The target is a ParB/Sulfiredoxin domain-containing protein.

Target sequence: MGKTYSVDALLDLTRNTPVVDFDLKRVTWMIDDDYDVKRMRAADISVPIIVTQLPTGEWVTLDGYHRVIKAAWQEKRKTIPAKIVTPQMLKTL

Starting nanobody, numbered sequentially along its chain: QVQLVESGGGSVQAGGSLRLSCVASGDIRSFWNVGWFRQAPGKEREGVAALLVEIGVTYYADSVKGRFTVSLDNAKNTVYLQMNSLKPEDTALYYCAADKRPIDGTLYPSDYRYWGQGTQVTVSA

Here is the predicted structure of the unmutated complex.
């Protein structure tokens, strides 16, 4: 059994994590053209996304997939507010 | 071509427990998301729990938080849904679903491209 982490625990852990301007190019690789337009339109891109880096170097969202789509493709932003979760932080959960 | 097969459904009295299993015909780790969904008679299919496989982050519907736990056993190529403190409103056909896109832990059925055929869970008062 691999260890798992609830998103609610993750949100609590990150409550005081600094918000940074995160380069959207790091996460646009995740986006599939077949996305839910209603959820993208409803996304609030002022709410910081939560991201982590895989051991292989790729960045992924833990929260904020549709905010990334909206910010990058609809709003043509280069950055988005984000909280970065490290592997060390995940181990504390 | 990947197939998902659920098992472990059955009848139980309120307060009881059941564990559902989802076995993939291919490597379950080839998916980014595995989720559990349910559909009660006359209702739309709804998300119950999801696992972002690579990272191990879990997501739960509010109605099941604290009662249900999703987990992965890599050695058995199986995702489990442990259902505790079952209530009559948990009665439904339960589906395993999976997707290869790295969408953060979605509970939306439309985000999933691979589906099992379901296993019935019935909780009597």
């Amino acid at each position: 059994m691999g260890k798992t982490y609830s998103v609610d625990a993750l949100l609590d852990l990150t409550r005081n994590t600094p918000v940074v301007d995160f380069d959207l190019k790091r996460v646009t690789w995740m986006i599939d053209d077949d996305y839910d337009v209603k959820r993208m339109r409803a996304a609030d891109i002022s709410v910081p996304i939560i991201v982590t880096q895989l051991p292989t170097g790729e960045w992924v969202t833990l929260d904020g997939y549709h905010r990334v789509i909206k910010a990058a493709w609809q709003e043509k932003r280069k950055t988005i507010p984000a909280k970065i979760v490290t592997p060390q932080m995940l181990k504390t959960l | 071509q990947v197939q998902l097969v659920e098992s472990g459904g059955g009848s139980v009295q309120a307060g009881g427990s059941l564990r559902l299993s989802c076995v993939a015909s291919g490597d379950i780790r080839s998916f980014w998301n595995v989720g559990w969904f349910r559909q009660a008679p006359g209702k739309e299919r709804e998300g119950v729990a999801a696992l972002l496989v690579e990272i191990g982050v879990t997501y739960y519907a509010d109605s099941v938080k604290g009662r249900f736990t999703v987990s992965l056993d890599n050695a058995k190529n199986t995702v489990y849904l442990q259902m505790n403190s079952l209530k009559p409103e948990d009665t439904a056909l339960y589906y395993c679903a999976a997707d290869k896109r790295p969408i953060d832990g979605t509970l939306y059925p439309s985000d999933y491209r691979y589906w099992g055929q379901g296993t019935q869970v019935t909780v009597s008062a």

All structures and effects described here are a model's predictions, plausible but untested by experiment.

## Step 1: D104L

Under D104L, predicted affinity for the target drops sharply. In the starting design, Asp104 of CDR3 lies against target Thr61, Leu62, Asp63 and Tyr65, hydrogen bonding to Thr61 and to the backbone of Gly64 and Tyr65. With leucine, the model cannot place the binder reliably. Those bonds probably outweigh any repulsion from target Asp63. The parent, meaning the best design so far, stays unchanged.

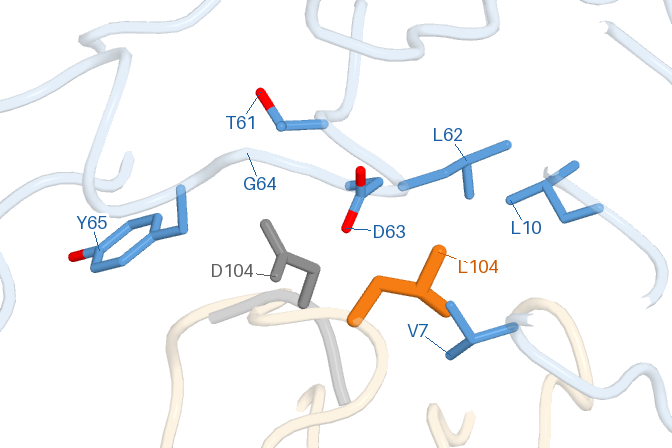
D104L beside target Thr61 to Tyr65, with the old side chain gray, the new one orange and target residues blue. Each close-up shows one of several predicted models, with close polar atoms joined by dashes; the text follows the consensus of the predictions, so the two can differ.

## Step 2: T58I, Y59R, Y108G

After T58I, Y59R and Y108G, predicted affinity is reduced. In CDR2, Ile58 keeps the backbone pairing with target Tyr5 and Val7 but loses threonine's extra hydrogen bond to Tyr5. Arg59 trades a bond to the backbone of target Leu62 for a salt bridge with Asp63. In CDR3, Gly108 gives up most of tyrosine's contact with target Arg39. New hydrogen bonds elsewhere apparently fail to compensate, though no single mutation can be blamed. The set is discarded.

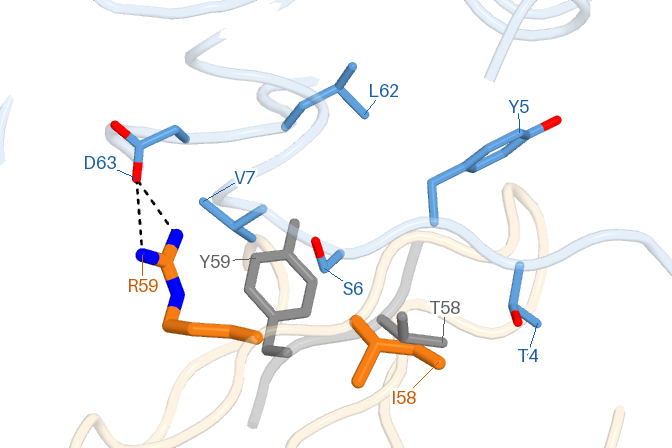
T58I and Y59R with target Thr4 to Val7, Leu62 and Asp63.

## Step 3: G56D

If the binder undergoes G56D, its complex is expected to form far less readily. Gly56 in CDR2 makes a backbone hydrogen bond with target Tyr5. Aspartate loses it and only grazes target Gly2 and Lys3, while binder residues 55 and 57 lose hydrophobic contacts. The loop may need glycine's small size or flexibility, and glycine stays.

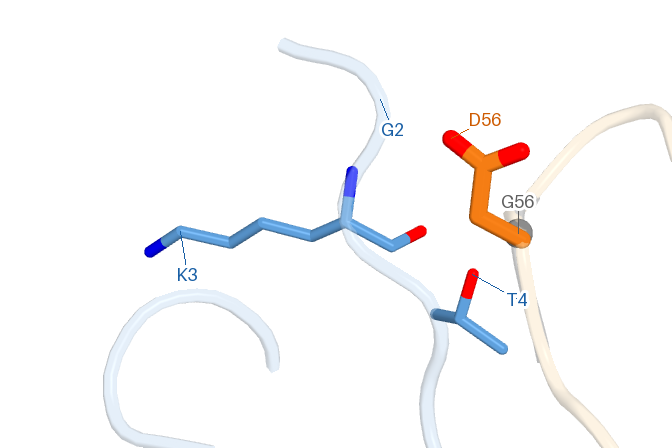
G56D near target Gly2, Lys3 and Thr4.

## Step 4: L52P

The binder bearing L52P underperforms the parent in the model. Leu52 in CDR2 only brushes target Thr61 and Leu62. Proline makes no lasting contact, and binder Val57 loses its hold on target Leu62. Since proline restricts the backbone, the cost may come from a reshaped loop. Leucine is retained.

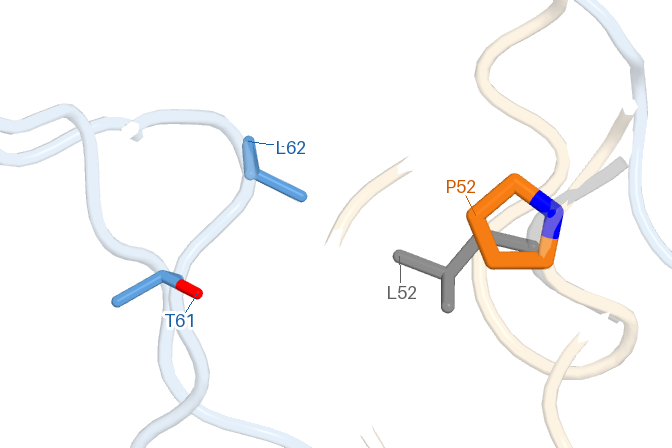
L52P opposite target Thr61 and Leu62.

## Step 5: I55F, P102Y, P109S

Together, I55F, P102Y and P109S enhance predicted affinity. Ile55 in CDR2 touches target Leu54 and Leu62, whereas phenylalanine also reaches Thr52, Val60 and Leu90. In CDR3, Tyr102 rests on target Trp29 and Met30 as proline did, and residue 109 stays clear of the target. Better filling of a hydrophobic patch by Phe55 is a plausible explanation, but it is not tested alone. All three mutations pass into the new parent.

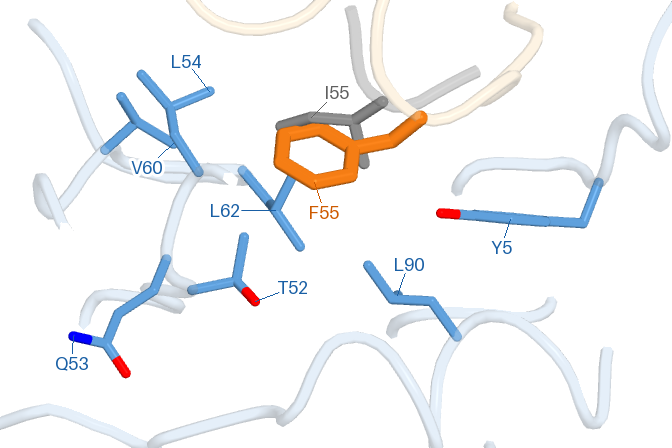
I55F among target Thr52, Leu54, Val60, Leu62 and Leu90.

## Step 6: F55H, I103V, R113K

In terms of predicted binding, F55H with I103V and R113K is a large step backward. No trustworthy complex emerges, so only the parent's contacts offer clues. His55 brings polarity to the hydrophobic patch. In CDR3, Val103 shortens the side chain that meets target Tyr65, and Lys113 replaces the arginine paired with target Asp34. Any of these could contribute, and none is kept.

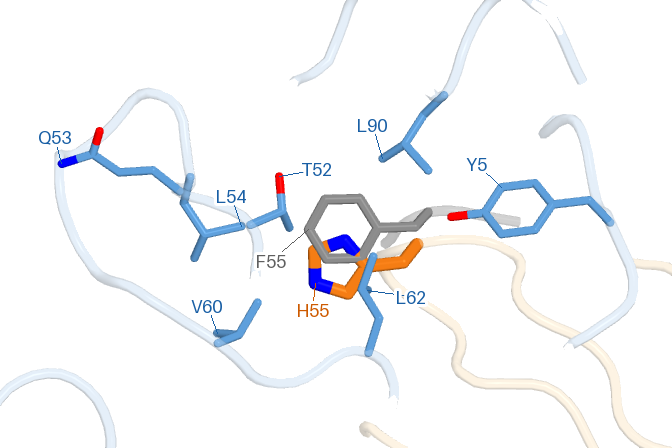
F55H with target Thr52, Leu54, Val60, Leu62 and Leu90.

## Step 7: D104T

Under D104T, computed affinity falls steeply. The parent's Asp104 hydrogen bonds to the backbone of target Asp63, Gly64 and Tyr65, while the threonine variant finds no dependable binding position. Polarity alone seems insufficient, perhaps because a hydroxyl cannot reproduce a carboxylate's reach and charge. Aspartate stays.

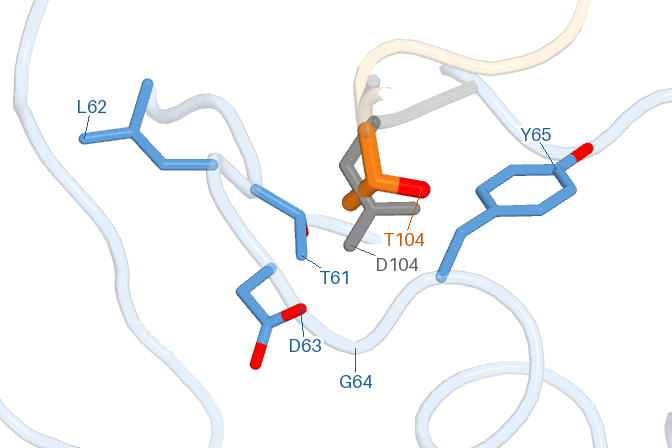
D104T beside target Thr61 to Tyr65.

## Step 8: T58V, Y59F, S110K

Predicted affinity improves after T58V, Y59F and S110K. Both CDR2 mutations remove a hydroxyl while preserving shape: Val58 still pairs with the backbone of target Tyr5 and Val7, and Phe59 still leans on Val7. Lys110 in CDR3 loses serine's faint contact with target Asp36 and Arg39.

Elsewhere, some hydrophobic contacts lapse, but framework Tyr60 meets target Ser6, framework Val70 bonds to target Thr4, and binder Arg101 gains a salt bridge with target Asp32. The benefit may lie in this resettling. All three mutations are carried forward.

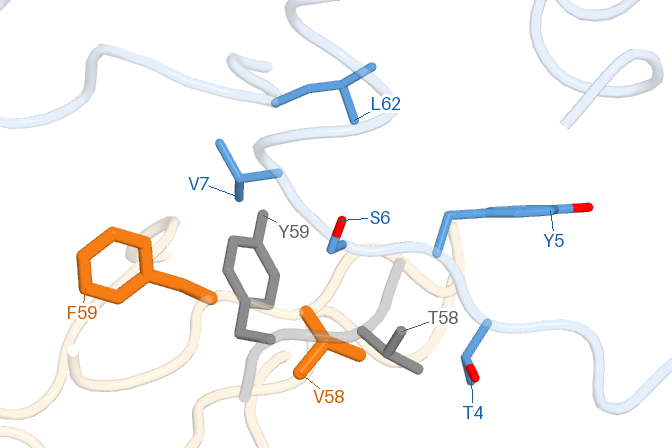
T58V and Y59F along target Thr4 to Val7, with Leu62.

## Step 9: I103L

With I103L, the modelled complex forms much less readily. Both isomers contact target Tyr65, but the neighboring binder residue, Tyr102, loses its contacts with target Val60 and Thr61, including a hydrogen bond to the Thr61 backbone. Gains elsewhere include a salt bridge from binder Asp111 to target Arg39. Isoleucine's particular shape may help position CDR3, and it is retained.

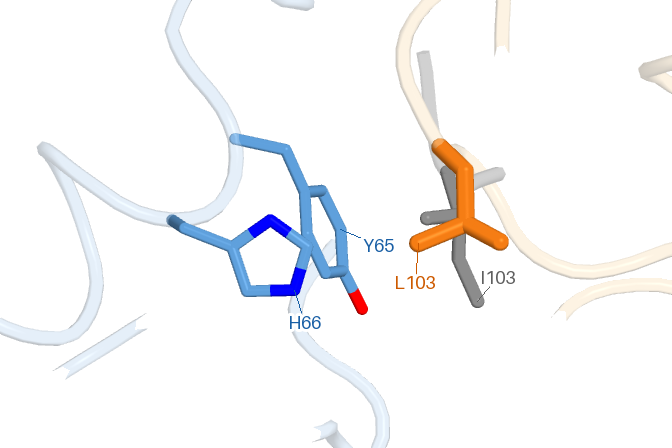
I103L next to target Tyr65 and His66.

## Step 10: D104S

The binder bearing D104S is predicted to fall far short of the parent. Serine makes only a hydrogen bond to the backbone of target Leu62, in place of aspartate's network with Thr61, Gly64 and Tyr65. As with leucine and threonine, losing the carboxylate appears costly even though it removes a like charge beside target Asp63. The mutation is dropped.

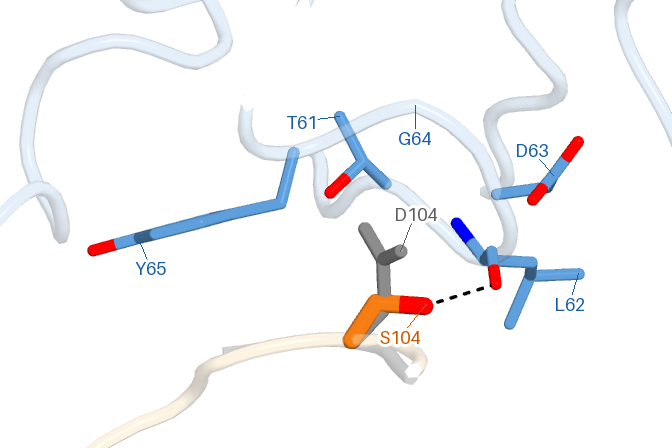
D104S beside target Thr61 to Tyr65.

## Step 11: V58I, T106I, Y108F

The combination of V58I, T106I and Y108F greatly reduces predicted affinity and leaves the binder's placement uncertain. In the parent, Val58 lies along target Thr4 to Val7, while in CDR3 Thr106 skims target Arg39 and Tyr108 rests on target Asp36. Making CDR3 less polar beside charged residues could be unfavorable, but the contacts do not identify a cause. The parent stands.

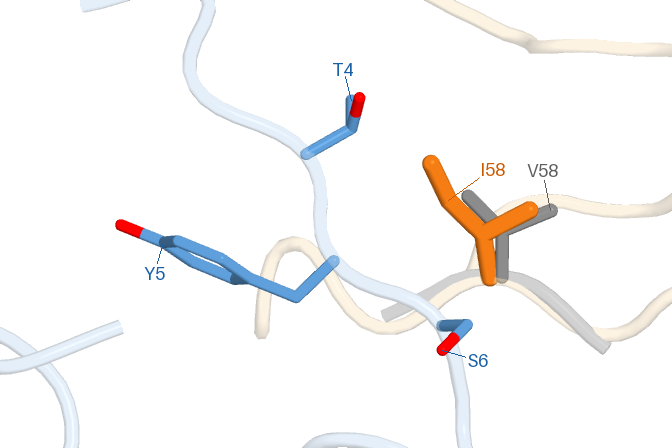
V58I near target Thr4, Tyr5 and Ser6, with the variant laid onto the parent's pose.

## Step 12: E54I

For modelled binding, E54I is a step backward. Glu54 in CDR2 makes only glancing contact with target Leu54 and Pro55, and isoleucine sits more fully against that leucine. The contacts do not explain the loss, which shows that added hydrophobic contact need not help. Glutamate stays.

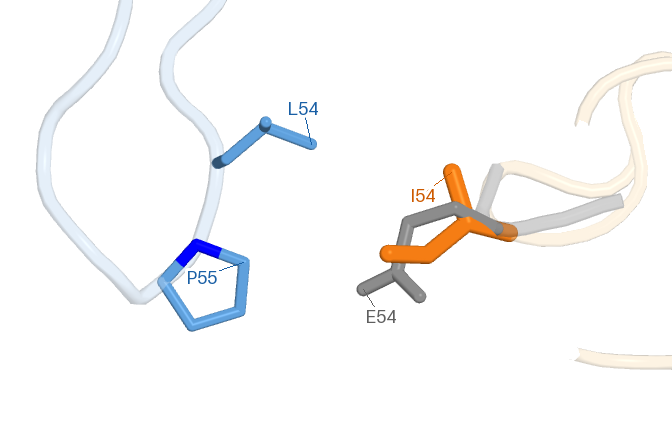
E54I facing target Leu54 and Pro55.

## Step 13: D104H, G105D, T106W

Under D104H, G105D and T106W, predicted affinity goes far down, and the model settles on no credible complex. The set removes the Asp104 carboxylate, adds a side chain at Gly105, whose backbone bonds to target Arg39, and puts a bulky ring at position 106. The earlier results at 104 suggest that this change could suffice, though its share is unknown. None is kept.

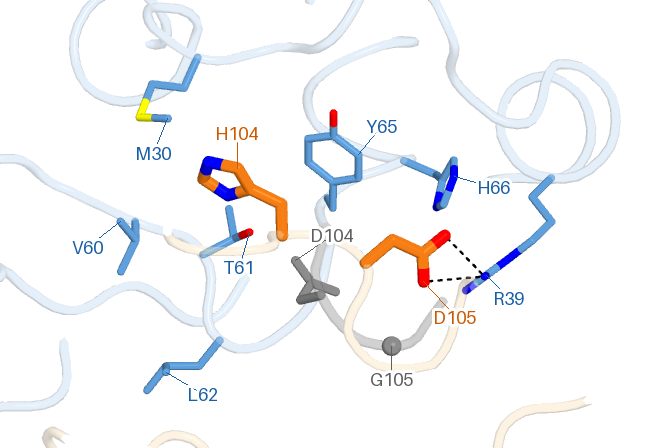
D104H and G105D with target Arg39 and Thr61, Leu62 and Tyr65.

## Step 14: L51I, F55L, Y102G

After L51I, F55L and Y102G, computed affinity is much reduced, and the binder shifts on the target. Leu55 touches target Pro87 instead of the patch that phenylalanine covered. Gly102 keeps only a trace of tyrosine's contact with target Met30 and Thr61, and Ile51 in CDR2 loses a marginal contact with target Thr4. Removing both rings plausibly loosens both loops. The set is discarded.

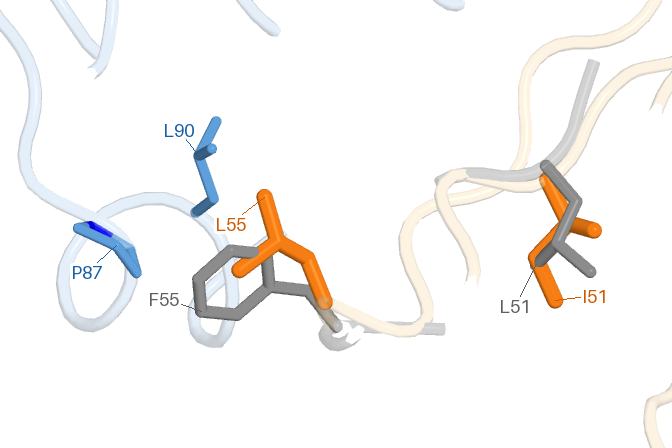
F55L and L51I with target Pro87 and Leu90, the parent being laid onto the variant's pose.

## Step 15: L51S, L52R, Y108N

If the binder undergoes L51S, L52R and Y108N, its complex is predicted to form far less readily, with no well-defined arrangement. The parent's two leucines hardly meet the target, so polar replacements might act by disturbing the support of CDR2. Asn108 also removes the ring beside target Asp36. These effects cannot be separated, and the parent is unchanged.

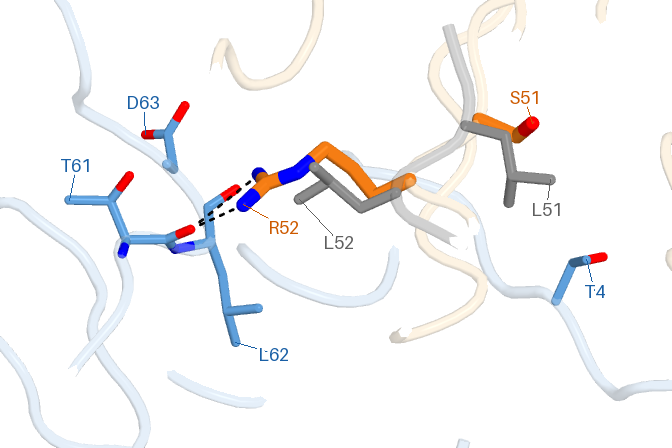
L52R and L51S near target Thr4 and Thr61 to Asp63.

## Step 16: V58I, Y102P, L107P

The binder bearing V58I, Y102P and L107P does much worse than the parent in the model. Ile58 preserves the backbone pairing. Pro102 touches target Trp29, Met30 and Val60 but lacks tyrosine's hydrogen bond to the Thr61 backbone. Pro107 loses a slight contact with target Arg39, and the bond from binder Gly105 to that arginine also disappears. The two prolines may distort CDR3. All three mutations are dropped.

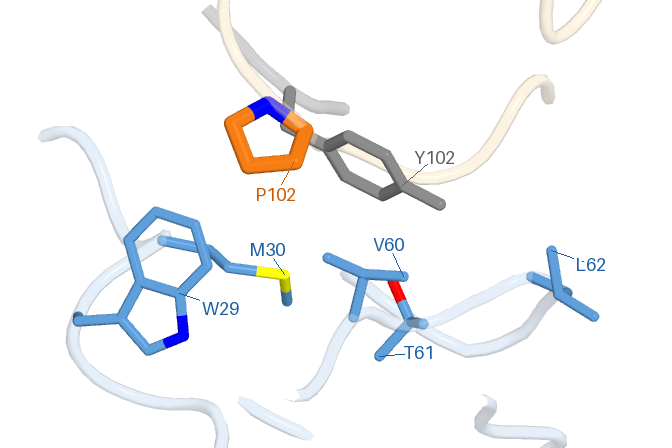
Y102P among target Trp29, Met30 and Val60 to Leu62.

## Step 17: Y108W

The Y108W substitution enhances predicted affinity. Tyr108 in CDR3 rests on target Asp36, and tryptophan keeps that contact while extending to Tyr35. Its broader ring probably covers more of this target loop. Because the mutation is made alone, the gain can be assigned to it, and it joins the parent.

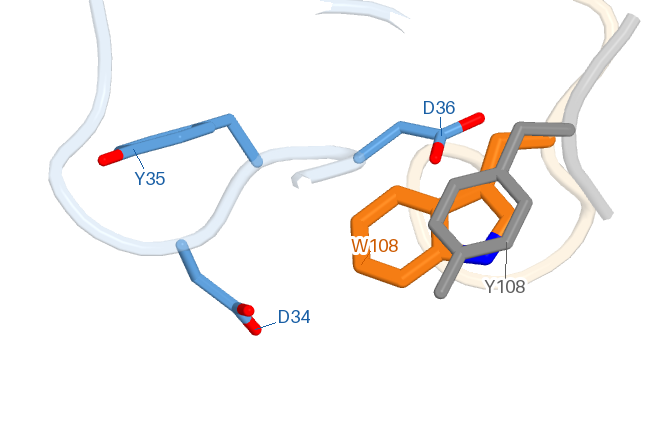
Y108W beside target Asp34, Tyr35 and Asp36.

## Step 18: R101L

In terms of predicted binding, R101L is a major setback. Arg101 in CDR3 lies against target Asp32 and forms a salt bridge with it. Leucine cannot pair with that charge, which may be why the variant has no convincing bound position. Arginine is retained.

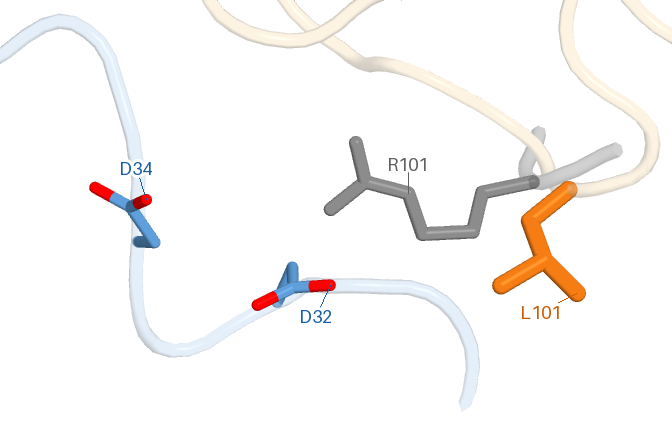
R101L near target Asp32 and Asp34, with the variant laid onto the parent's pose.

## What the predictions favor

The best design is the product of step 17, carrying I55F, T58V, Y59F, P102Y, Y108W, P109S and S110K. Its interface is modelled with confidence, and it is predicted to bind far better than the starting design.

Final sequence: QVQLVESGGGSVQAGGSLRLSCVASGDIRSFWNVGWFRQAPGKEREGVAALLVEFGVVFYADSVKGRFTVSLDNAKNTVYLQMNSLKPEDTALYYCAADKRYIDGTLWSKDYRYWGQGTQVTVSA

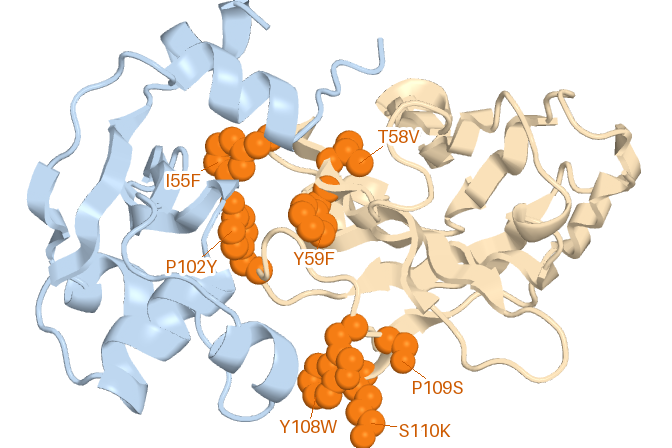
The final complex, with the target pale blue, the binder pale orange and side chains that differ from the start as orange spheres.

In CDR2, the predictions favor backbone pairing with target Tyr5 and Val7, through Gly56 and a compact residue such as valine at 58. They also favor a hydrophobic ring at 55 over target Leu54, Val60, Leu62 and Leu90, although the evidence at 55 and 58 comes from combined mutations.

In CDR3, they favor Asp104 for hydrogen bonds to target Thr61, Gly64 and Tyr65, Ile103 against Tyr65, a positive Arg101 opposite Asp32, and a broad Trp108 over Tyr35 and Asp36. Tyr102, which bonds to the backbone of target Thr61, has less direct support.

They disfavor replacing Asp104 merely because a like charge is near, adding aspartate at 56 or proline at 52, and putting hydrophobic residues in place of Glu54 or Arg101. Even exchanging isoleucine for leucine at 103 is predicted to be costly, so side-chain shape appears to matter alongside chemistry.